Mutating a minibinder against an ester cyclase

Target, an ester cyclase from Pseudomonadota (possibly one domain of the protein): MPTLQDVYLACLDCLNRQAFDELGTFVDDTVEHNGRPFGLSGYRDMLVNDFADIPDLRFEADILVSDANRIAARLSFDCTPKAAFMGLPVNGRKVQFCEHVFYEFGHNKIRRVWSVIDKAAIEHPLG

Starting binder, 63 residues: RRFEEREFENGKEALSEYVRLVMLGELSEEEKDEAEEYILDKFPELAGILQILEAIIEIYLNR

Structure prediction before any mutation:
């Protein structure tokens, strides 16, 4: 049987393939994100917007810790926001940052997500 | 005058104005929090992008 970490890594693979129509396999219909009741459609919309602004976004897990129904992850990103990204002069340059995230699972699906960007990991975001 | 009293046509317009005001130093910390809540309430699909922008802006302004 797949471990909870195996299920989560499959979810990250789903995101990295931008297979948003398969997201319901991994994310509960009532999912909450940082205390907000996004639901599956809201969670999907957020990810669609993330990839629209950062087309080379990839989710890569550096650290995974889990118990029976929870995962804590440190995710690393090395990606290229679009040149006119929200008026900031990012100039289509690569930025590196990390995300710290807790997940609560129910029935092998993500039900709650608590996410923050690790600001200390951002280096040379604007050159 | 207050960010949450503005009527934005879309979320990208709201984010662009938010970034402009922060870069100019026009918002107190309380006003930043209020603007964030407004954006998240009105344009929840931008939650991921907003977090990333805030981190990049903070680095730019503080370093």
């Amino acid at each position: 049987m797949p471990t909870l970490q195996d299920v989560y890594l499959a979810c990250l693979d789903c995101l990295n393939r931008q297979a948003f129509d398969e997201l319901g396999t991994f994310v509960d219909d009532t999912v909450e994100h940082n205390g907000r009741p996004f639901g599956l459609s809201g969670y999907r919309d957020m990810l669609v917007n993330d990839f629209a602004d950062i087309p080379d976004l990839r989710f890569e897990a550096d650290i995974l810790v889990s118990d029976a129904n929870r995962i804590a992850a440190r995710l690393s990103f090395d990606c290229t926001p679009k040149a006119a990204f929200m008026g900031l002069p990012v100039n289509g340059r690569k930025v590196q940052f990390c995300e710290h995230v807790f997940y609560e699972f129910g029935h092998n699906k993500i039900r709650r997500v608590w996410s923050v960007i690790d600001k200390a990991a951002i280096e040379h975001p604007l050159g | 005058r207050r960010f949450e009293e503005r009527e934005f046509e879309n979320g990208k317009e709201a984010l662009s104005e938010y970034v402009r005001l922060v870069m100019l130093g026009e918002l107190s910390e309380e006003e930043k929090d209020e603007a964030e809540e407004y954006i998240l309430d009105k344009f929840p699909e931008l939650a991921g992008i907003l977090q990333i922008l805030e981190a990049i802006i903070e680095i730019y302004l503080n370093r």

The target site combines a hydrophobic patch (F85, M86, L88, F97, I117, I122, P125, L126) with polar and charged residues, including R36, D45, N49, D50, D53, S115 and K119. The binder's helix 3 runs across this site, helix 1 meets target M86 and L88, and helix 2 faces target R36. None of these binders was made or assayed, so every structure and binding effect is a prediction.

Each mutant is built on, and compared with, the incumbent, meaning the best design so far. Residues belong to the binder unless marked as the target's.

Problem: What does E37V + A55N do to the starting design?

Solution: The modelled interaction gets much weaker, with no reliable pose. In the incumbent, E37 of helix 2 forms a salt bridge with target R36, and A55 of helix 3 rests on target I117. Valine cannot pair with a charge, and asparagine brings a polar amide to a hydrophobic surface. Either could be responsible.

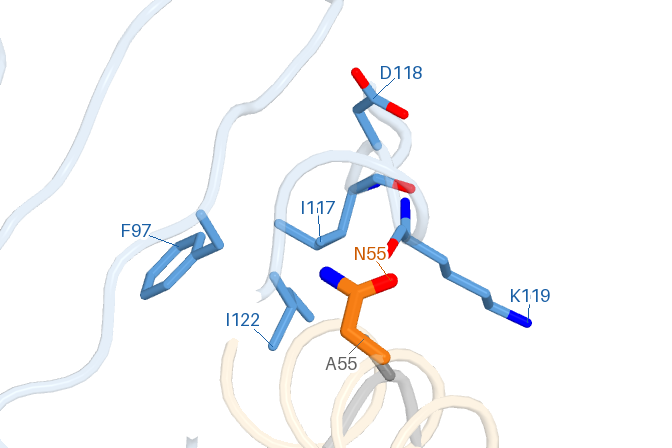
A55N overlaid on the incumbent's pose near target F97, I117 and I122, with the old side chain gray, the new one orange and target residues blue. Here and below, any dashes link polar atoms that lie close in one sampled model; the text goes by what most predictions agree on, which may be fewer bonds.

Problem: How does A55S + E58R fare?

Solution: Predicted binding is greatly reduced, and the mutant cannot be placed with confidence. Serine adds a hydroxyl beside target I117. Further along helix 3, arginine replaces the glutamate that paired with target K119, plausibly turning attraction into repulsion.

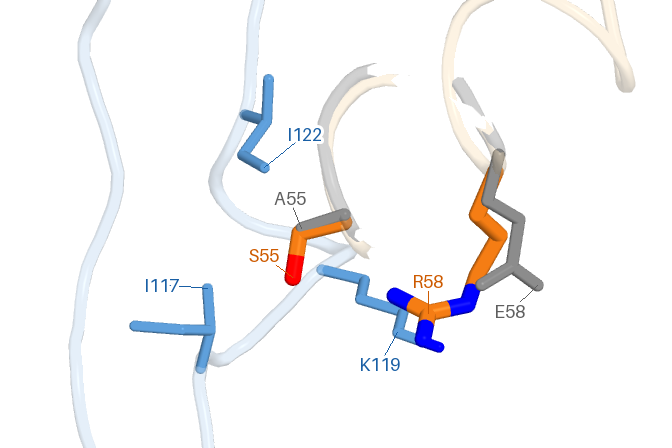
A55S + E58R overlaid near target I117, K119 and I122.

Problem: What follows from I59A alone?

Solution: This mutant is far inferior by the computed score and has no dependable pose. I59, late in helix 3, lies against target I122 and P125. Alanine offers much less hydrophobic surface, which this particular design apparently cannot spare.

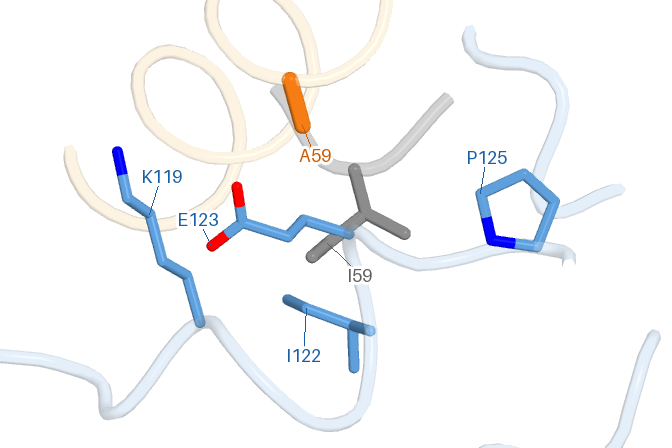
I59A with target K119, I122 and P125.

Problem: What is the effect of L40E + L46N?

Solution: The modelled interaction weakens sharply, leaving the binding mode uncertain. L40 in helix 2 leans on target R36, and L46 in the following loop touches target N49. Polar replacements might seem to suit these partners, but the leucines may serve better by covering them or by supporting the binder's fold.

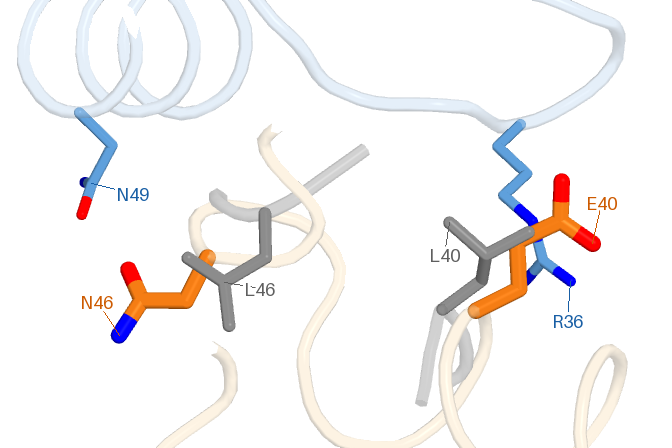
L40E + L46N overlaid near target R36 and N49.

Problem: How does E45D + G48W compare?

Solution: It is far inferior in the prediction, which finds no convincing pose. E45 in the loop contacts target D45 and N49, and aspartate keeps its charge with less reach. G48, early in helix 3, just grazes target M46 and D50. Tryptophan may not fit there, though its effect is not isolated.

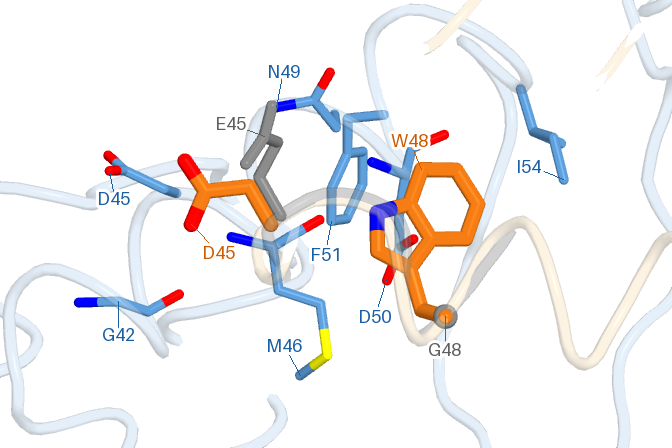
E45D + G48W overlaid near target D45, M46, N49 and D50.

Problem: What happens with I49F + I59V?

Solution: Predicted binding is heavily reduced, and no trustworthy complex emerges. I49 in helix 3 nestles among target D50, D53, I54 and F85, with a backbone hydrogen bond to target D50. An aromatic ring could upset that fit, while valine shortens the side chain facing target I122 and P125.

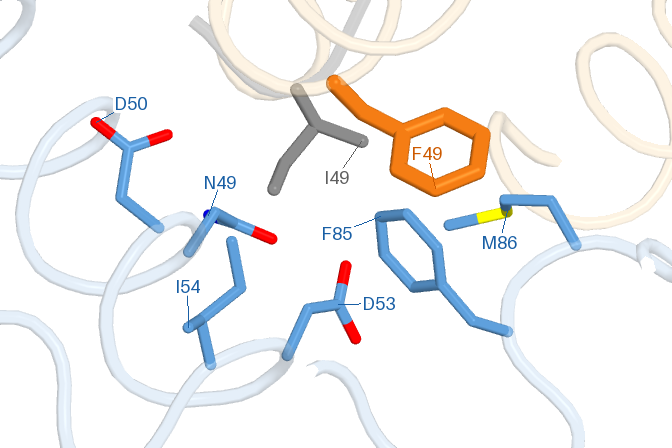
I49F overlaid near target D50, D53, I54 and F85.

Problem: Where does L15N + S16V + A47S lead?

Solution: The modelled interaction becomes far weaker, with the pose unresolved. In helix 1, L15 rests on target M86 and S16 only brushes it, while A47 at the start of helix 3 meets target F38. Making positions 15 and 47 polar could cost hydrophobic contact at both ends. The valine's contribution is unknown.

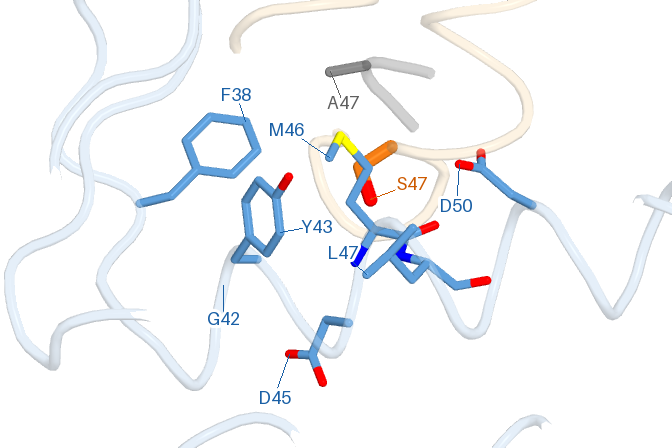
A47S overlaid near target F38, M46 and D50.

Problem: What does S16K + M23S + L24S do?

Solution: Predicted binding is improved, and all three helix 1 mutations enter the incumbent. K16 lies against target M86, probably through its long hydrocarbon stem. S23 gives up methionine's contact with target L88, and position 24 has no lasting target contact before or after. In helix 3, I49 gains target N49, I52 gains target I54 and I56 gains target L88, while E58 loses its salt bridge to target K119. The interface seems to resettle, and no single mutation can be credited.

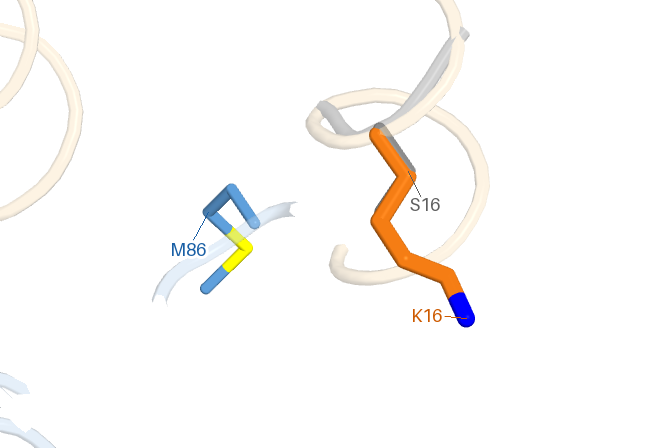
S16K beside target M86.

Problem: How does E37A + L40R + E58A fare?

Solution: By the computed score it is far inferior, without a credible pose. In this incumbent, E37 only skims target R36, L40 rests on that arginine, and E58 touches target I122. Removing two acids and placing a positive charge beside target R36 may create repulsion at this edge of the site.

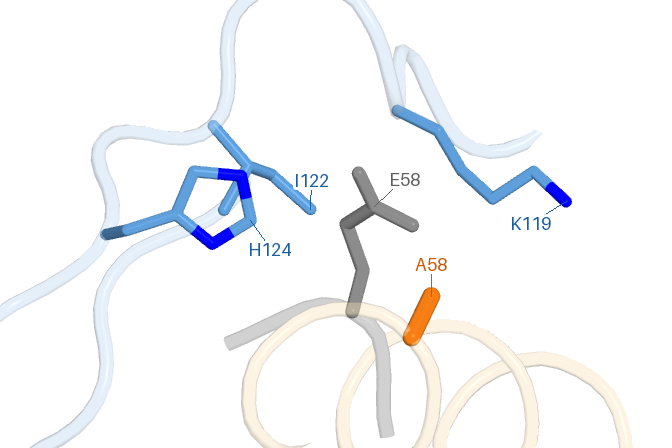
E58A overlaid near target K119 and I122.

Problem: What comes of Q51E + I57F?

Solution: The modelled interaction is much weaker, and its geometry is uncertain. Q51 in helix 3 hydrogen-bonds to target S115, including its backbone, and lies against target I117. Glutamate has a similar shape but lacks the amide's hydrogen-bond donor. Phenylalanine may also be too bulky where I57 meets target L88.

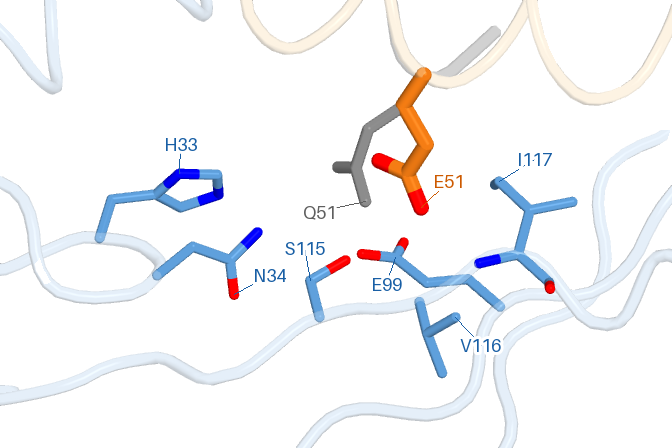
Q51E overlaid near target N34, S115 and I117.

Problem: What is the result of I49F + I56F?

Solution: Predicted binding is steeply reduced, with no well-supported pose. I49 sits among target N49, D50, D53 and F85, and I56, also in helix 3, contacts target P81, F85 and L88. Two rings may crowd this surface. Both mutants carrying I49F lose, which casts suspicion on it without isolating it.

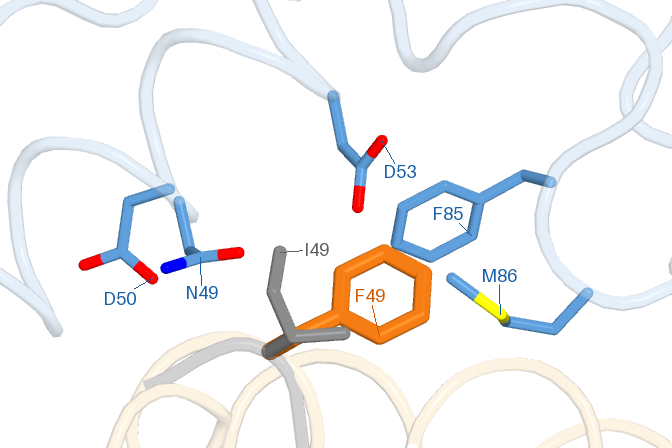
I49F overlaid near target N49, D50, D53 and F85.

Problem: What does I59A do to the present incumbent?

Solution: The modelled interaction gets stronger, and A59 is kept. Isoleucine here touches target V95 and I122, whereas alanine retains only the latter. A55 and E58 gain contact with target K119, while P44 leaves target F38, I49 leaves target N49 and I52 leaves target I54. The smaller residue may let helix 3 settle differently. The same mutation badly hurt the starting design, so its effect depends on the helix 1 changes made since.

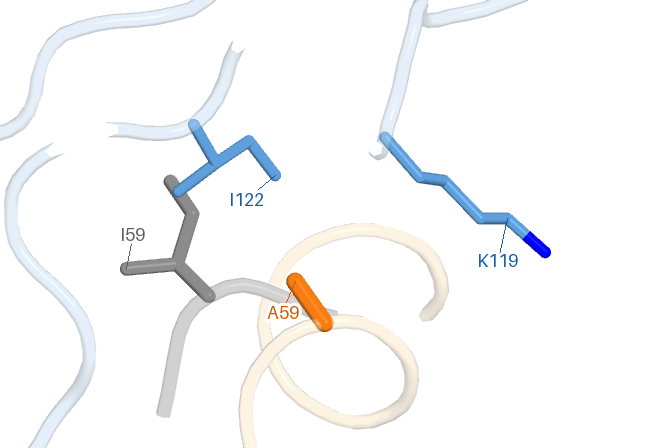
I59A near target K119 and I122, with the earlier binder overlaid on the new pose.

Problem: How does Q51H + A55W compare?

Solution: It proves far inferior by the computed score. W55 reaches target F97, I117, K119, A121 and I122, but H51 loses the hydrogen bonds to target S115 and only grazes target N34 and I117. P44 regains target F38, while A47 loses target M46, A59 loses target I122, and the salt bridge from E54 to target K119 disappears. The tryptophan's broader contact apparently cannot offset these losses, and may cause some.

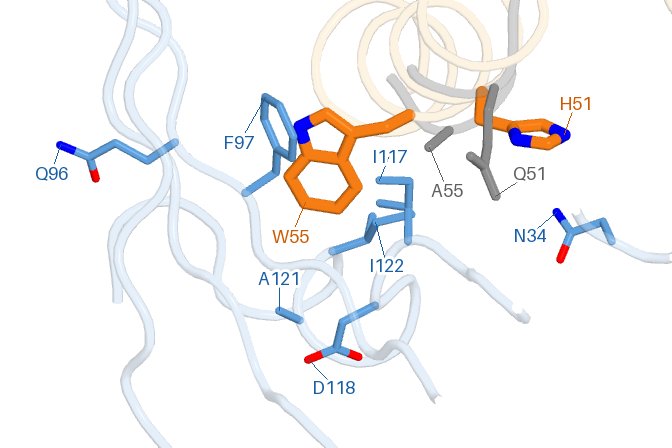
Q51H + A55W with target N34, F97, I117 and I122.

Problem: What happens with S23M + E37R?

Solution: Predicted binding is improved, making this the incumbent. The restored M23 covers target L88, which serine hardly reached, and A59 picks up target P125. R37 forfeits glutamate's salt bridge and scarcely meets target R36. Hydrophobic contact is a plausible source of the gain, although the mutations are not separated. Evidently this salt bridge is dispensable here.

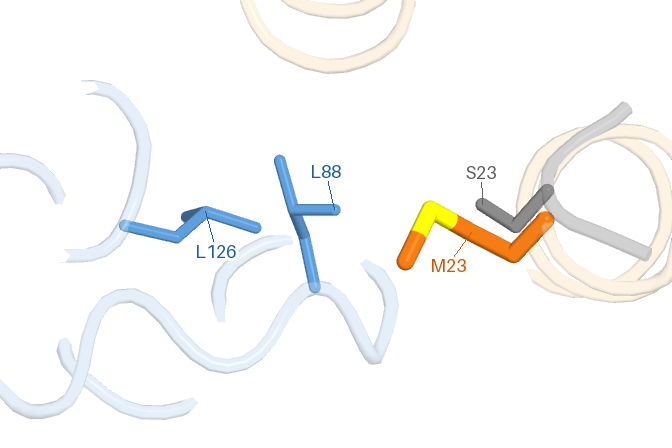
S23M with target L88 and L126.

Problem: What is the effect of L40N + A55V?

Solution: The modelled interaction gets weaker. N40 still lies against target R36, and V55 adds target K119 and I122 to alanine's contact with target I117. I56 gains target F85, but A47 loses target F38. The contacts give no clear cause, though valine's poorer helix-forming tendency or the loss of leucine's hydrophobic surface could matter.

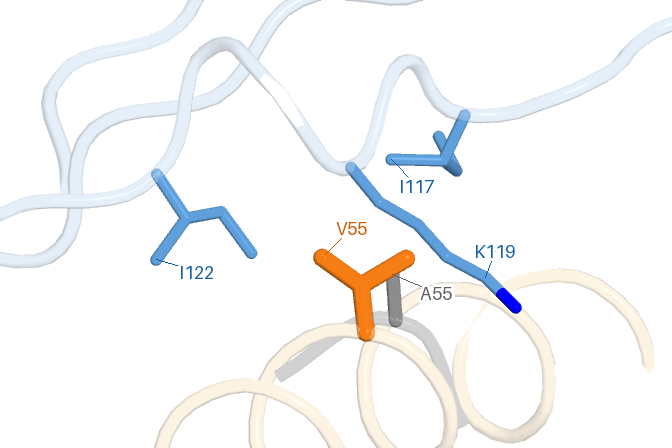
A55V with target I117, K119 and I122.

Problem: How does I57L fare?

Solution: Predicted binding is essentially unchanged, so the incumbent keeps I57. Leucine contacts target L88 just as isoleucine does. V19 and M23 lose that same target residue, and I52 loses target F85, at no evident cost. Either aliphatic shape seems acceptable here.

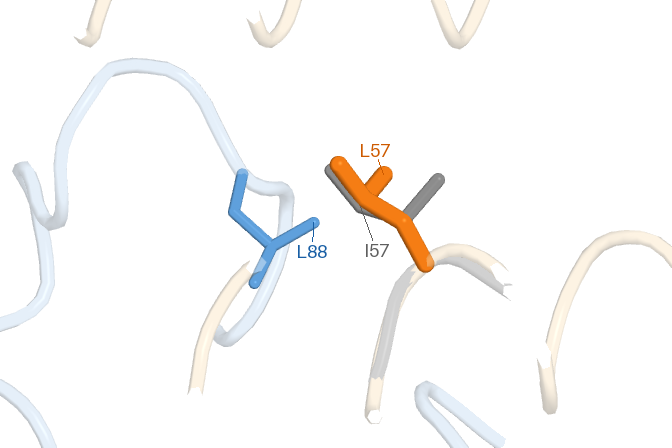
I57L beside target L88.

Problem: What follows from R1M + D33E?

Solution: The mutant is superior by the computed score and becomes the incumbent. Neither the N-terminal residue nor position 33 in helix 2 holds a stable target contact, before or after. The only new feature is K32 approaching the like-charged target K119, which should not help. The contacts do not explain this gain.

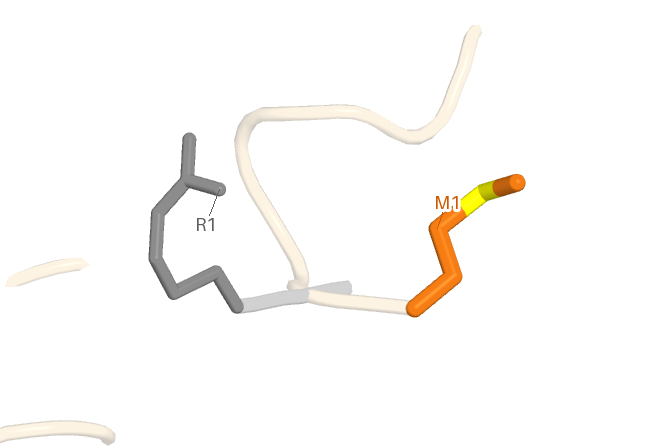
R1M, with the earlier binder overlaid on the new pose and no target residue near enough to draw.

Problem: What does Q51K do by itself?

Solution: The modelled interaction gets far weaker, and no reliable pose remains. Glutamine hydrogen-bonds to target S115 while lying on target I117. Lysine is longer, charged and unable to accept a hydrogen bond. This isolated mutation suggests that the spot needs the neutral amide's particular fit, consistent with the glutamate and histidine mutants.

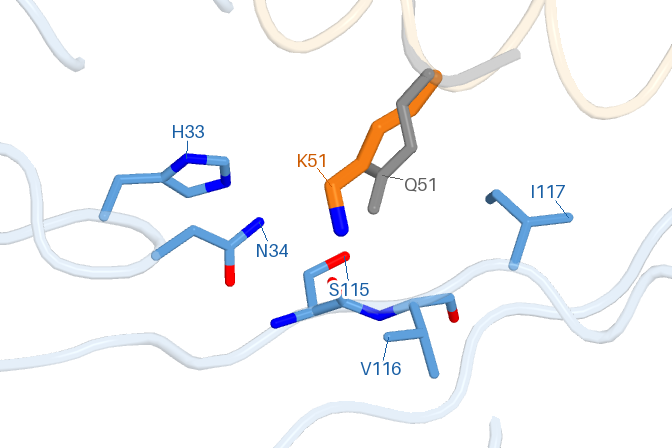
Q51K overlaid near target N34, S115 and I117.

Problem: Where does K12Y + L40D + Q51G lead?

Solution: Predicted binding is greatly reduced, and the complex is poorly defined. Tyrosine replaces the flexible helix 1 lysine on target M86, and aspartate replaces the leucine on target R36. Glycine removes the side chain that engages target S115 and I117, and may loosen helix 3. That is a likely cause, though the others may contribute.

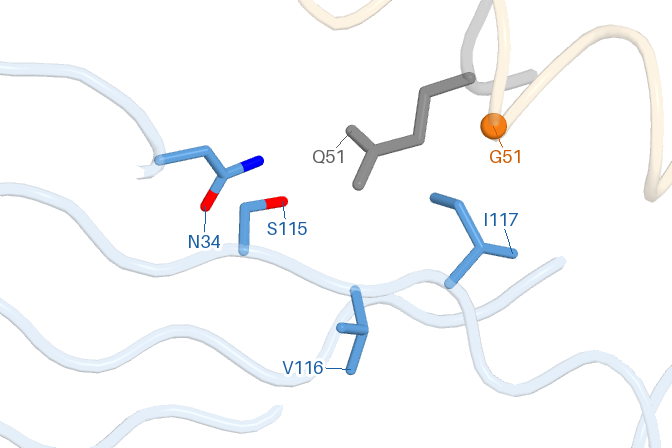
Q51G overlaid near target N34, S115 and I117.

The best design overall carries R1M + S16K + L24S + D33E + E37R + I59A, with M23 restored. It is far superior to the start in predicted binding, and its interface is modelled with confidence.

Final binder: MRFEEREFENGKEALKEYVRLVMSGELSEEEKEEAERYILDKFPELAGILQILEAIIEAYLNR

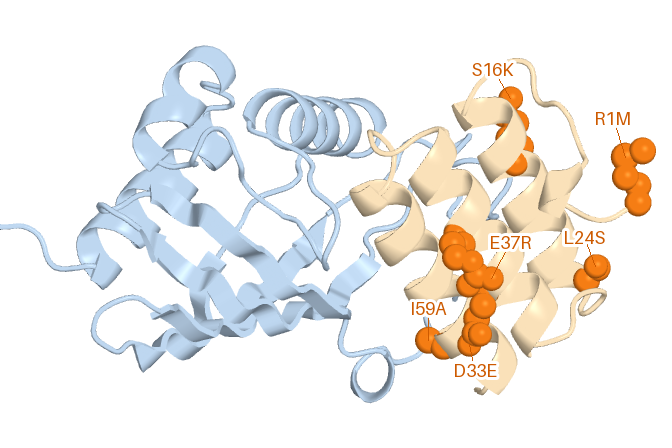
The whole final complex, with the target pale blue, the binder pale orange and side chains that differ from the start as orange spheres.

The predictions favor a largely aliphatic helix 3 with a precise polar anchor: glutamine at 51, hydrogen-bonded to target S115. I49 fits beside target D50, I54 and F85, while I52, L53, I56 and isoleucine or leucine at 57 cover the patch around target F85, L88 and F97. Y60 meets target P125 and L126, and E54 pairs with target K119. Small residues suit position 47 against target F38 and position 55 against target I117. Alanine is favored at 59 only in the remodelled background.

On helix 1, the preferred design lays K12, L15 and K16 on target M86, and V19 and M23 on target L88. At target R36 it keeps L40 and the salt bridge from D41, without needing an acid at 37.

The predictions argue against replacing Q51. More tentatively, since these mutations always came with others, they disfavor aromatic rings at 48, 49, 56 and 57, anything larger or more polar than alanine at 55, and polar or charged residues at 40.